The target is an acyl carrier protein phosphodiesterase from Thermonema, an enzyme that removes the phosphopantetheine group from acyl carrier protein.

Target sequence: MNYLAHCVLSGEEEAVLFGNFIADSVRGKEALNYPPLILRGIRLHHAIDTYTDAHPLVRHSKSLLWATQKHYAAVIVDLVYDHFLAAQFEQWFGCSLWHYTQEVYRIVDAFASYMPPRVQRFYPYMKKQNWLYEYRRREGLQRALEGIGRRSRHANRLAVAMRDIEQHYETLQDDFSSFFPEIQRFSRQWLAYQSTQ

The binder is a nanobody, numbered here sequentially along its chain rather than by an antibody scheme.

Starting binder sequence: QVQLVESGGGLVQPGGSLRLSCAASGFTLSKYAMSWVRQAPGEGFEWVSSILIDGSVIDGDSAKGRFTTSRDDAKNTLYLQMSNLQPEDTGVYYCATGGGRRFLPGSLSWGQGTQVTVSS

The two are predicted to dock like this:
Amino acid sequence: MNYLAHCVLSGEEEAVLFGNFIADSVRGKEALNYPPLILRGIRLHHAIDTYTDAHPLVRHSKSLLWATQKHYAAVIVDLVYDHFLAAQFEQWFGCSLWHYTQEVYRIVDAFASYMPPRVQRFYPYMKKQNWLYEYRRREGLQRALEGIGRRSRHANRLAVAMRDIEQHYETLQDDFSSFFPEIQRFSRQWLAYQSTQ
Amino acid sequence: QVQLVESGGGLVQPGGSLRLSCAASGFTLSKYAMSWVRQAPGEGFEWVSSILIDGSVIDGDSAKGRFTTSRDDAKNTLYLQMSNLQPEDTGVYYCATGGGRRFLPGSLSWGQGTQVTVSS
């Protein structure tokens, strides 16, 4: 899963959401240089990824894309799951996605002094173009896939991934709908355990 | 179609207690995370507490140690038990969809509110 899902799974502590948001841009030892609640968010991110990568439903979703995408199936499923979350956000939460994205940006802005250089480079574009909001549309998903393709030697493979996604759209959506409550429960339990430490 | 109706507000003395209710219709309350929110006269909204789908409760600073949030699934009703009320707790209390502070600016369903007044 990608940025939107990780934000939603971060609980109530703003510093934990920020840590989760930046985690992919923080190398192992560097994480220890962050305040305790930001470090907790970085660790939550990795716990979510470990749980997700091992889950049978997520493996099933990846298997649907394996024939054409191979190892890129993982990153495609991450984006597709954020697409389903964004497209169904009001159904999941009873709340506007757009307003939720503004709260995320307010939090990330408040922690700007802790931002890693890689996040500093992309975050202004994410906010200006509202990537978290644009995930709700198939066109937004396609733009995200194209962006990843441009950064890799396999740009044309990722640029055509929308056809593969559309072929399996309902099955991928069913997998997400069954998986998401499980990762919500896992994340809440993980955070509750950490608060007793 | 979807409706949230708060009740149980009133006038109480400092140190008193009240139990607020929020009756939901048009949807199953336990399928969404829900929040209590309050607004003091002339101020913005303050998140009080939330109850998540699995029944766990998250308290805001104003609720810790004094307020208890619960849900009765059979009655499709959310409750806020308030104790040791102080004048600063005066305001209109709302229930809303959303499982925490970050969801409230975009919450799609709010009740009409119930007035709580704490005065001697």

The site combines helices and a loop. The target's V8, L17, F89, F93, Y100 and I107 offer greasy or aromatic surface, E12, E90 and E103 bring negative charge, R188 brings positive charge, and the backbone of G94 and S96 is open to hydrogen bonds. In the starting binder, CDR3 does most of the work: F103 sits among V8, F89, F93, C95 and Y100. CDR1 adds Y32, and CDR2 adds L52 and D54 near R188.

All of this, poses and outcomes alike, is computed rather than measured: likely, but unverified. Each variant is compared with the parent, the best design so far.

## S109E

S109 lies at the end of CDR3 and has no steady contact with the target. The mutation swaps a small polar side chain for a longer, negatively charged one. Is the S109E variant a stronger binder than the parent?

No, equivalent, by prediction. E109 finds no steady contact either, which probably explains why so little changes. The parent keeps S109.

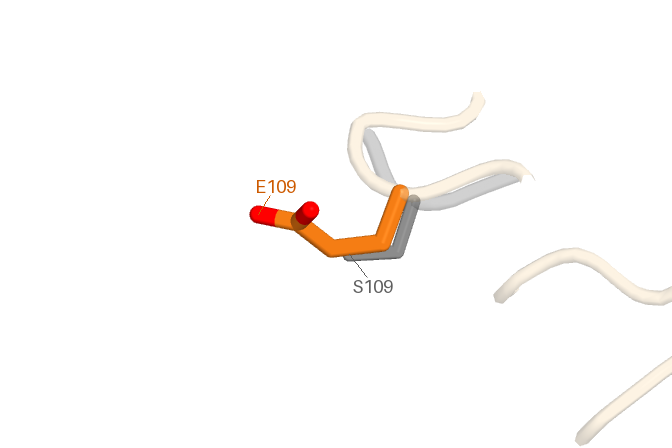
Close-up of S109E, with the old side chain in gray and the new one in orange; target residues would be blue, but none is close enough to be drawn. Each close-up shows one of several predicted models, with close polar atoms joined by dashes; only those that persist from model to model count as bonds in the text.

## G100A + F103Y

Both positions are in CDR3. G100 lies lightly against the target's E12, while F103 fills the greasy pocket formed by V8, F89, F93, C95 and Y100. Suppose G100A + F103Y were present. Would this binder become a poorer binder of the target?

Yes, a much poorer one, the model predicts. The variant has no reliable placement on the target, so there are no new contacts to read. One possibility is that tyrosine's added hydroxyl suits a greasy pocket badly, but the two mutations come together and neither can be blamed alone. Both are dropped.

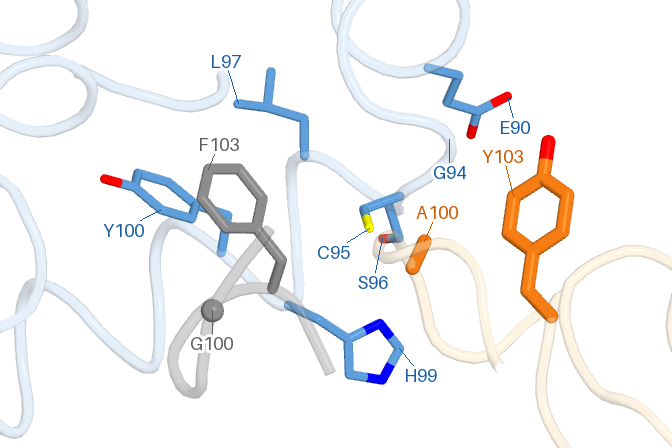
Close-up of G100A + F103Y, the variant laid onto the parent's pose, with the target's E90, G94, C95, S96, L97, H99 and Y100.

## S107L

S107, in CDR3, makes only slight contact with the target's G94 and C95. Leucine is larger and greasy. Could you possibly give me your verdict on S107L: a help, a hindrance, or neither for binding the target?

A hindrance, and a large one, by prediction. The model no longer settles on a dependable pose. Perhaps there is too little room here for the bigger side chain. S107 stays.

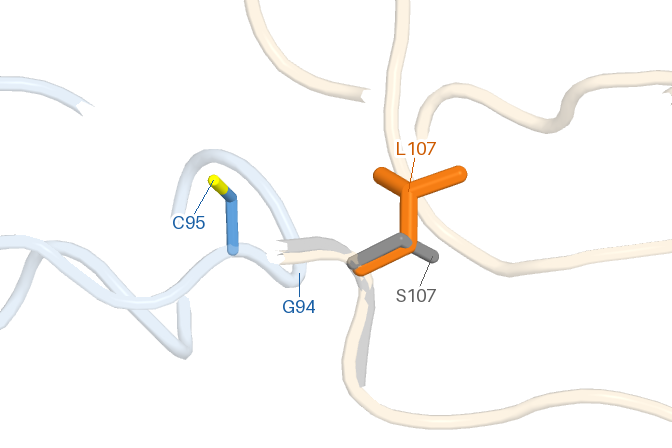
Close-up of S107L beside the target's G94 and C95.

## F103L

Here F103 changes alone. In the parent it touches the target's V8, F89, F93, C95 and Y100. Leucine is still greasy, but smaller and without a ring. Does F103L strengthen or weaken the complex with the target?

It weakens it, according to the prediction, though less drastically than the previous variant. L103 keeps F89, F93, C95 and Y100 but loses V8. Elsewhere, Y32 gains F93 and P105 loses E103. The likely reason is that leucine fills the pocket less fully. The parent keeps F103.

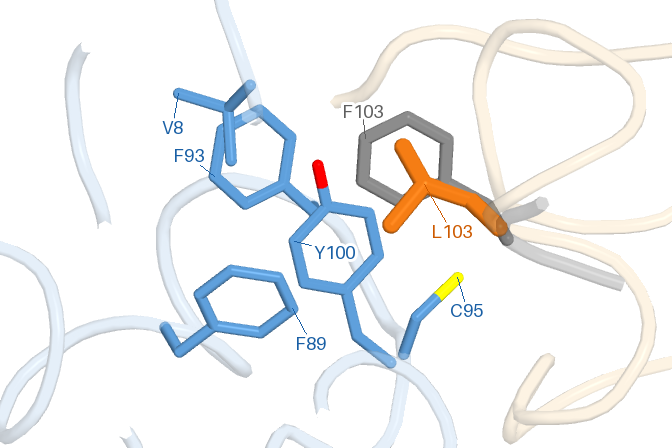
Close-up of F103L with the target's V8, F89, F93, C95 and Y100.

## D54Y + S56D

Both positions are in CDR2. D54 forms a salt bridge with the target's R188, and S56 only grazes that same arginine. The variant puts an aromatic residue at 54 and moves the acid to 56. What does D54Y + S56D do to binding?

It strengthens binding, the model predicts. Y54 now rests against W92 and P181, while D56 makes salt bridges with both R185 and R188. A33 also gains F93, although L52 loses R188. An acid facing two arginines is a plausible benefit, as is an aromatic ring beside W92, but the pair is tested only together. Both mutations are carried forward into a new parent.

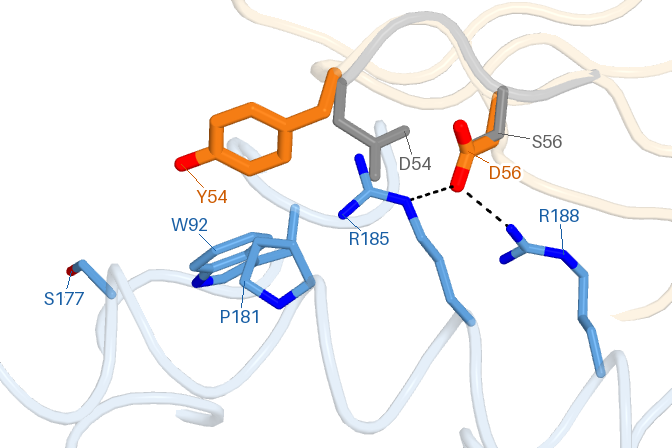
Close-up of D54Y + S56D, the old binder laid onto the new pose, with the target's W92, S177, P181, R185 and R188.

## R102K + F103H

R102, in CDR3, hydrogen-bonds through its side chain to the backbone of the target's G11 and E12, and touches E12, Y100 and I107. F103 still fills its greasy pocket. Is the R102K + F103H variant a stronger binder than the parent?

No, far weaker, by prediction. No trustworthy pose remains, so new contacts cannot be described. Histidine is more polar than phenylalanine, a probable handicap in that pocket, yet the share due to R102K is unknown. Neither mutation is kept.

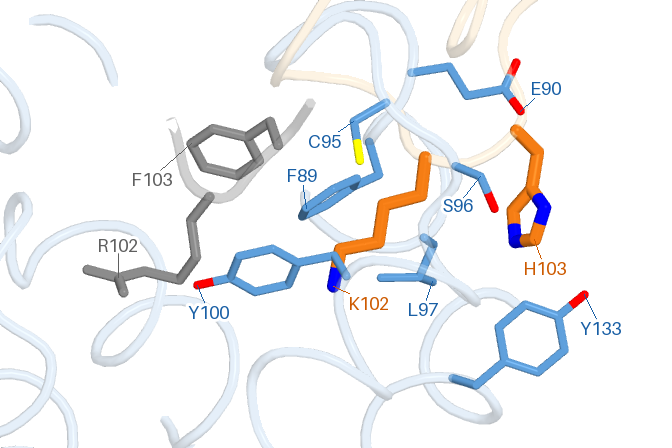
Close-up of R102K + F103H, the variant laid onto the parent's pose, with the target's F89, E90, C95, S96, L97, Y100 and Y133.

## G106D

G106, in CDR3, has no side chain; its backbone hydrogen-bonds with the backbone of the target's S96. Suppose G106D were present. Would this binder become a poorer binder of the target?

Yes, a far poorer one, in the model's estimate. The predicted placement becomes unreliable. A likely cause is the arrival of a charged side chain where the parent has none. G106 stays.

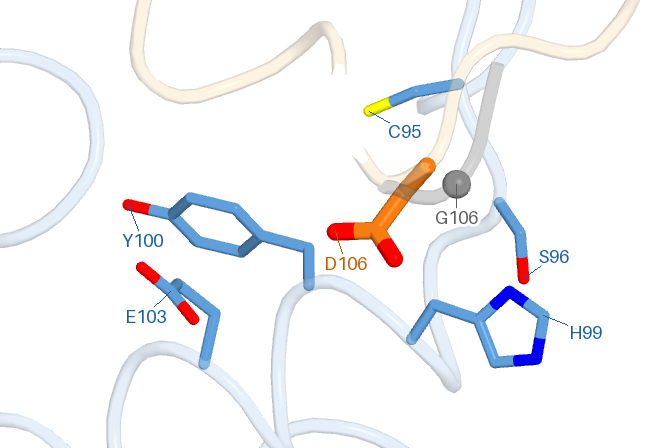
Close-up of G106D with the target's C95, S96, H99, Y100 and E103.

## D56W + G99I

In the parent, D56 of CDR2 makes salt bridges with the target's R185 and R188, and G99 of CDR3 shares a backbone-to-backbone hydrogen bond with F93. Could you possibly give me your verdict on D56W + G99I: a help, a hindrance, or neither for binding the target?

A hindrance, predicted to be severe. W56 touches only R185 and cannot form a salt bridge. I99 leans on F93, but the backbone hydrogen bond is gone, and R102 loses its contacts with E12. Losing the acid probably hurts, though G99I may contribute just as much. The parent is unchanged.

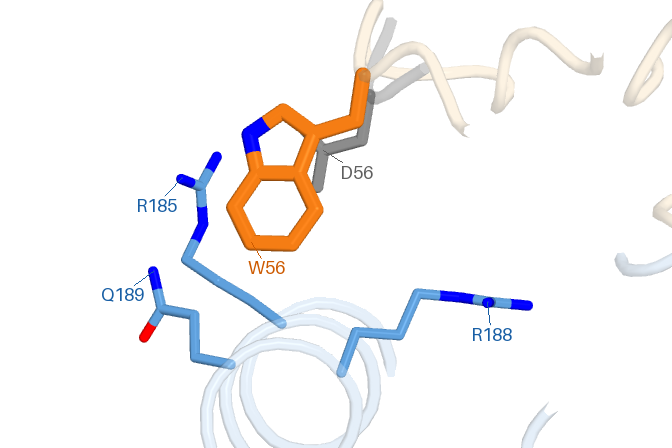
Close-up of the D56W mutation with the target's R185, R188 and Q189.

## A33M

A33, in CDR1, is a small residue resting against the target's F93. Methionine is also nonpolar, but much longer. Does A33M strengthen or weaken the complex with the target?

It weakens it greatly, by prediction. The model finds no pose it can stand behind. Since both residues are nonpolar, size is the likelier problem. A33 stays.

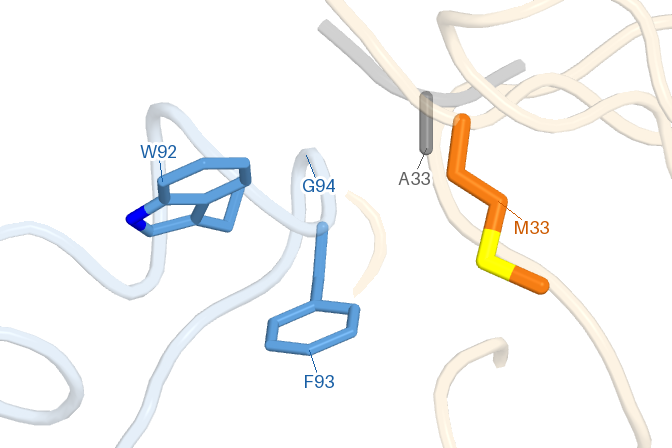
Close-up of A33M with the target's W92, F93 and G94.

## Y32N

Y32, in CDR1, lies against the target's E90 and G94. Asparagine is smaller, polar and has no ring. What does Y32N do to binding?

It weakens binding, the model predicts. N32 makes only faint contact with E90 and G94. Some backbone hydrogen bonds appear in CDR3, but A33 loses F93, Y54 loses W92 and D56 loses some of its contact with R185. The smaller side chain probably covers too little of the target. The parent keeps Y32.

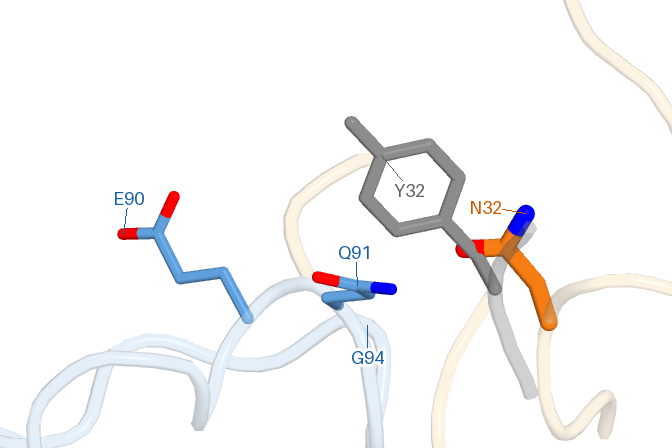
Close-up of Y32N with the target's E90, Q91 and G94.

## P105K

P105, in CDR3, rests against the target's E103. Lysine is longer, flexible and positively charged. Is the P105K variant a stronger binder than the parent?

Yes, stronger, by prediction. K105 itself makes only light contact with H99 and E103. Y54 gains a hydrogen bond to Q184 and touches R185, while W47 loses E12. Opposite charges at 105 and E103 may help, but contacts this light do not fully explain the gain. K105 joins the parent.

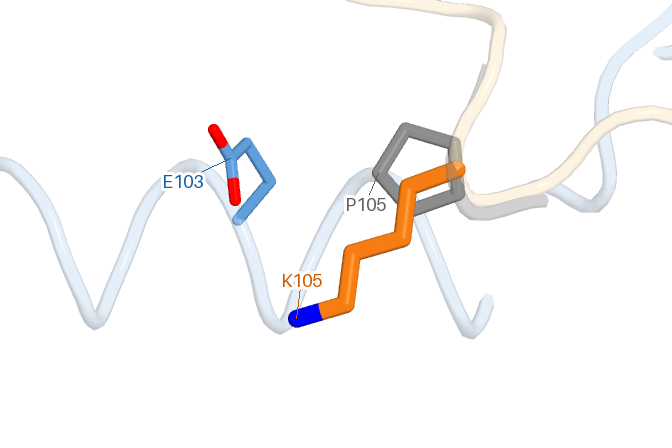
Close-up of P105K with the target's E103.

## T97V

T97 opens CDR3. Its side chain hydrogen-bonds to the backbone of the target's G94 and also touches that residue. Valine is similar in size but nonpolar. Suppose T97V were present. Would this binder become a poorer binder of the target?

Yes, a much poorer one, the prediction says. V97 still touches G94, but its side chain cannot hydrogen-bond. A33 also loses F93, and Y54 loses its hydrogen bond to Q184. With size nearly unchanged, the missing hydrogen bond is the likeliest reason. T97 stays.

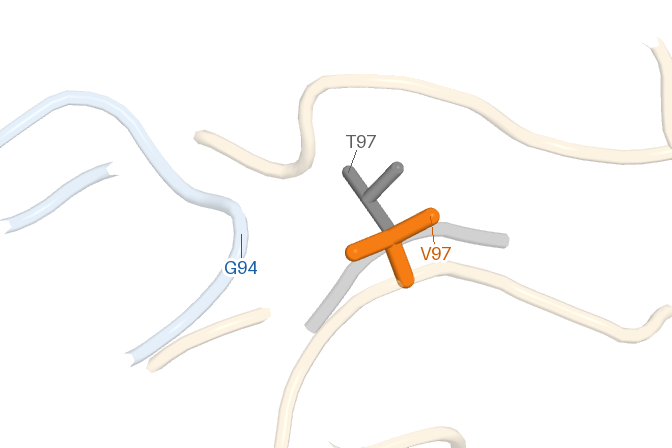
Close-up of T97V with the target's G94.

## I53F + D56T

Both positions are in CDR2. I53 sits against the target's W92, and D56 holds its salt bridges with R185 and R188. Could you possibly give me your verdict on I53F + D56T: a help, a hindrance, or neither for binding the target?

A hindrance, by prediction. F53 keeps W92, but T56 merely skims R188, and Y54 loses its hydrogen bond to R188 and its contact with R185. Threonine carries no charge to pair with the arginines, a probable cost, though I53F is not tested separately. Both mutations are set aside.

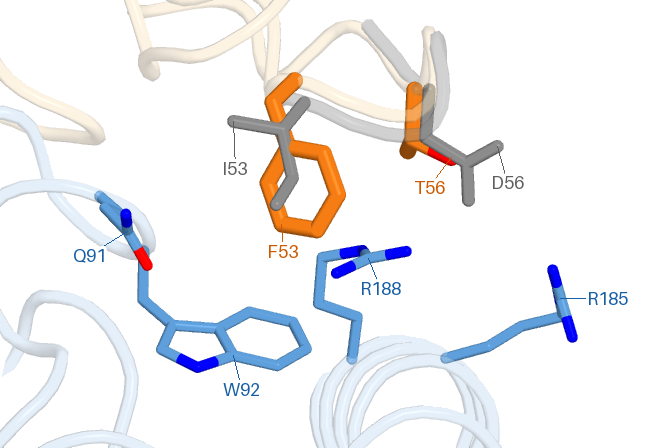
Close-up of I53F + D56T with the target's Q91, W92, R185 and R188.

## R101E

R101, in CDR3, has only slight contact with the target's E12. The mutation reverses its charge. Does R101E strengthen or weaken the complex with the target?

It strengthens it, the model predicts. Yet E101 lies near E12, and two negative charges should repel. R102 gains a hydrogen bond to the backbone of G11 and contact with E12, but loses a salt bridge with E103. The contacts do not clearly explain this result. E101 enters the parent all the same.

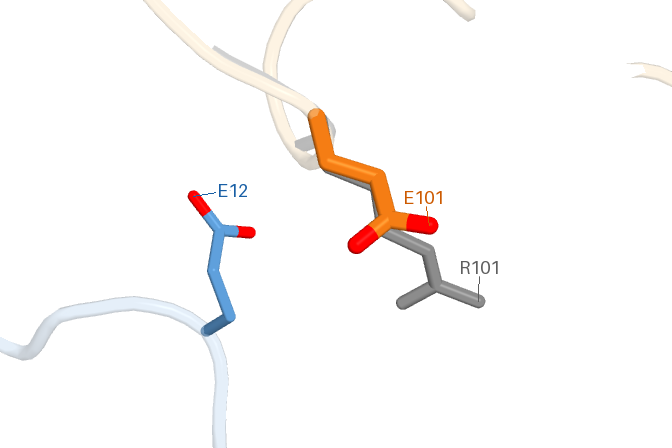
Close-up of R101E with the target's E12.

## G106S

G106 still pairs backbone to backbone with the target's S96. Serine adds a small, uncharged side chain. What does G106S do to binding?

It weakens binding, by prediction. S106 keeps the S96 hydrogen bond, touches C95 and H99, and hydrogen-bonds through its side chain to the backbone of Y100. Meanwhile R102 loses Y100 and I107, and F103 loses F89. Even a small side chain may cost more here than its own contacts repay. G106 remains.

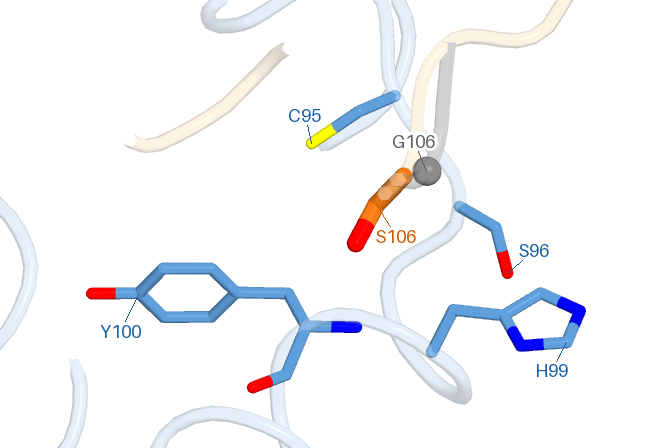
Close-up of G106S with the target's C95, S96, H99 and Y100.

## Y32R

Y32 now touches the target's E90 and Q91. Arginine is long and positively charged, and E90 is negative. Is the Y32R variant a stronger binder than the parent?

No, far weaker, by prediction. R32 makes only loose contact with E90, Q91 and G94. A33 loses its backbone hydrogen bond with Q91 and its contact with F93, and Y54 loses W92. An opposite charge apparently does not replace the tyrosine's aromatic surface. The parent keeps Y32.

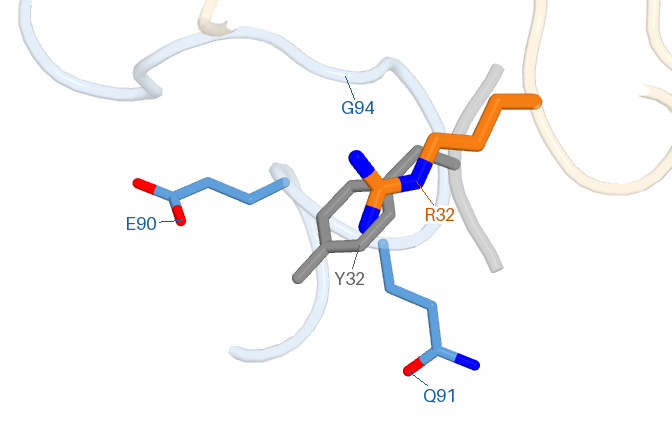
Close-up of Y32R with the target's E90, Q91 and G94.

## What this target wants from a binder

The overall best design is the starting binder with D54Y, S56D, P105K and R101E, and it is predicted to bind far better than the start.

Final binder sequence: QVQLVESGGGLVQPGGSLRLSCAASGFTLSKYAMSWVRQAPGEGFEWVSSILIYGDVIDGDSAKGRFTTSRDDAKNTLYLQMSNLQPEDTGVYYCATGGGERFLKGSLSWGQGTQVTVSS

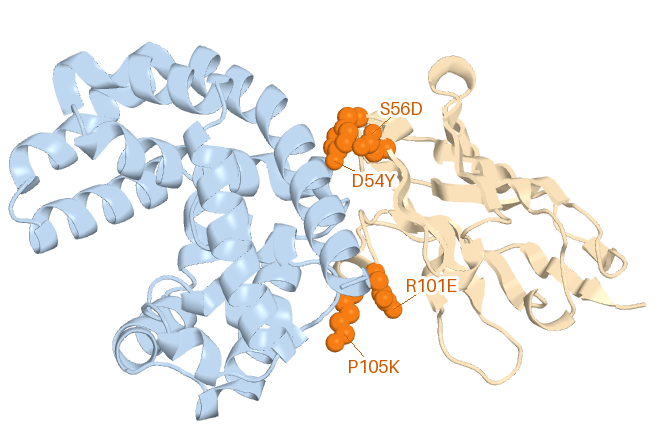
The whole final complex, with the target in pale blue, the binder in pale orange, and the side chains that differ from the start as orange spheres.

The predictions favor a large, greasy aromatic at 103, filling the pocket of V8, F89, F93, C95 and Y100. Leucine alone does worse there; tyrosine and histidine also fail, but each alongside a second mutation. At 32 they favor tyrosine over asparagine or arginine, and at 97 a side chain that can hydrogen-bond to the backbone of G94.

In CDR2, an acid at 56 suits R185 and R188. Every variant involving that position agrees, though each carries a partner mutation. Y54, beside W92 and P181, arrives with D56, so its own value is unproven. K105 is favored near E103, and the final model shows a salt bridge between them. E101 is favored too, but without a clear reason, so it makes a poor general rule.

What to avoid is mostly added bulk in close quarters: methionine at 33, leucine at 107, and any side chain tried at 106, where glycine does best. Position 109, away from the target, appears to matter little.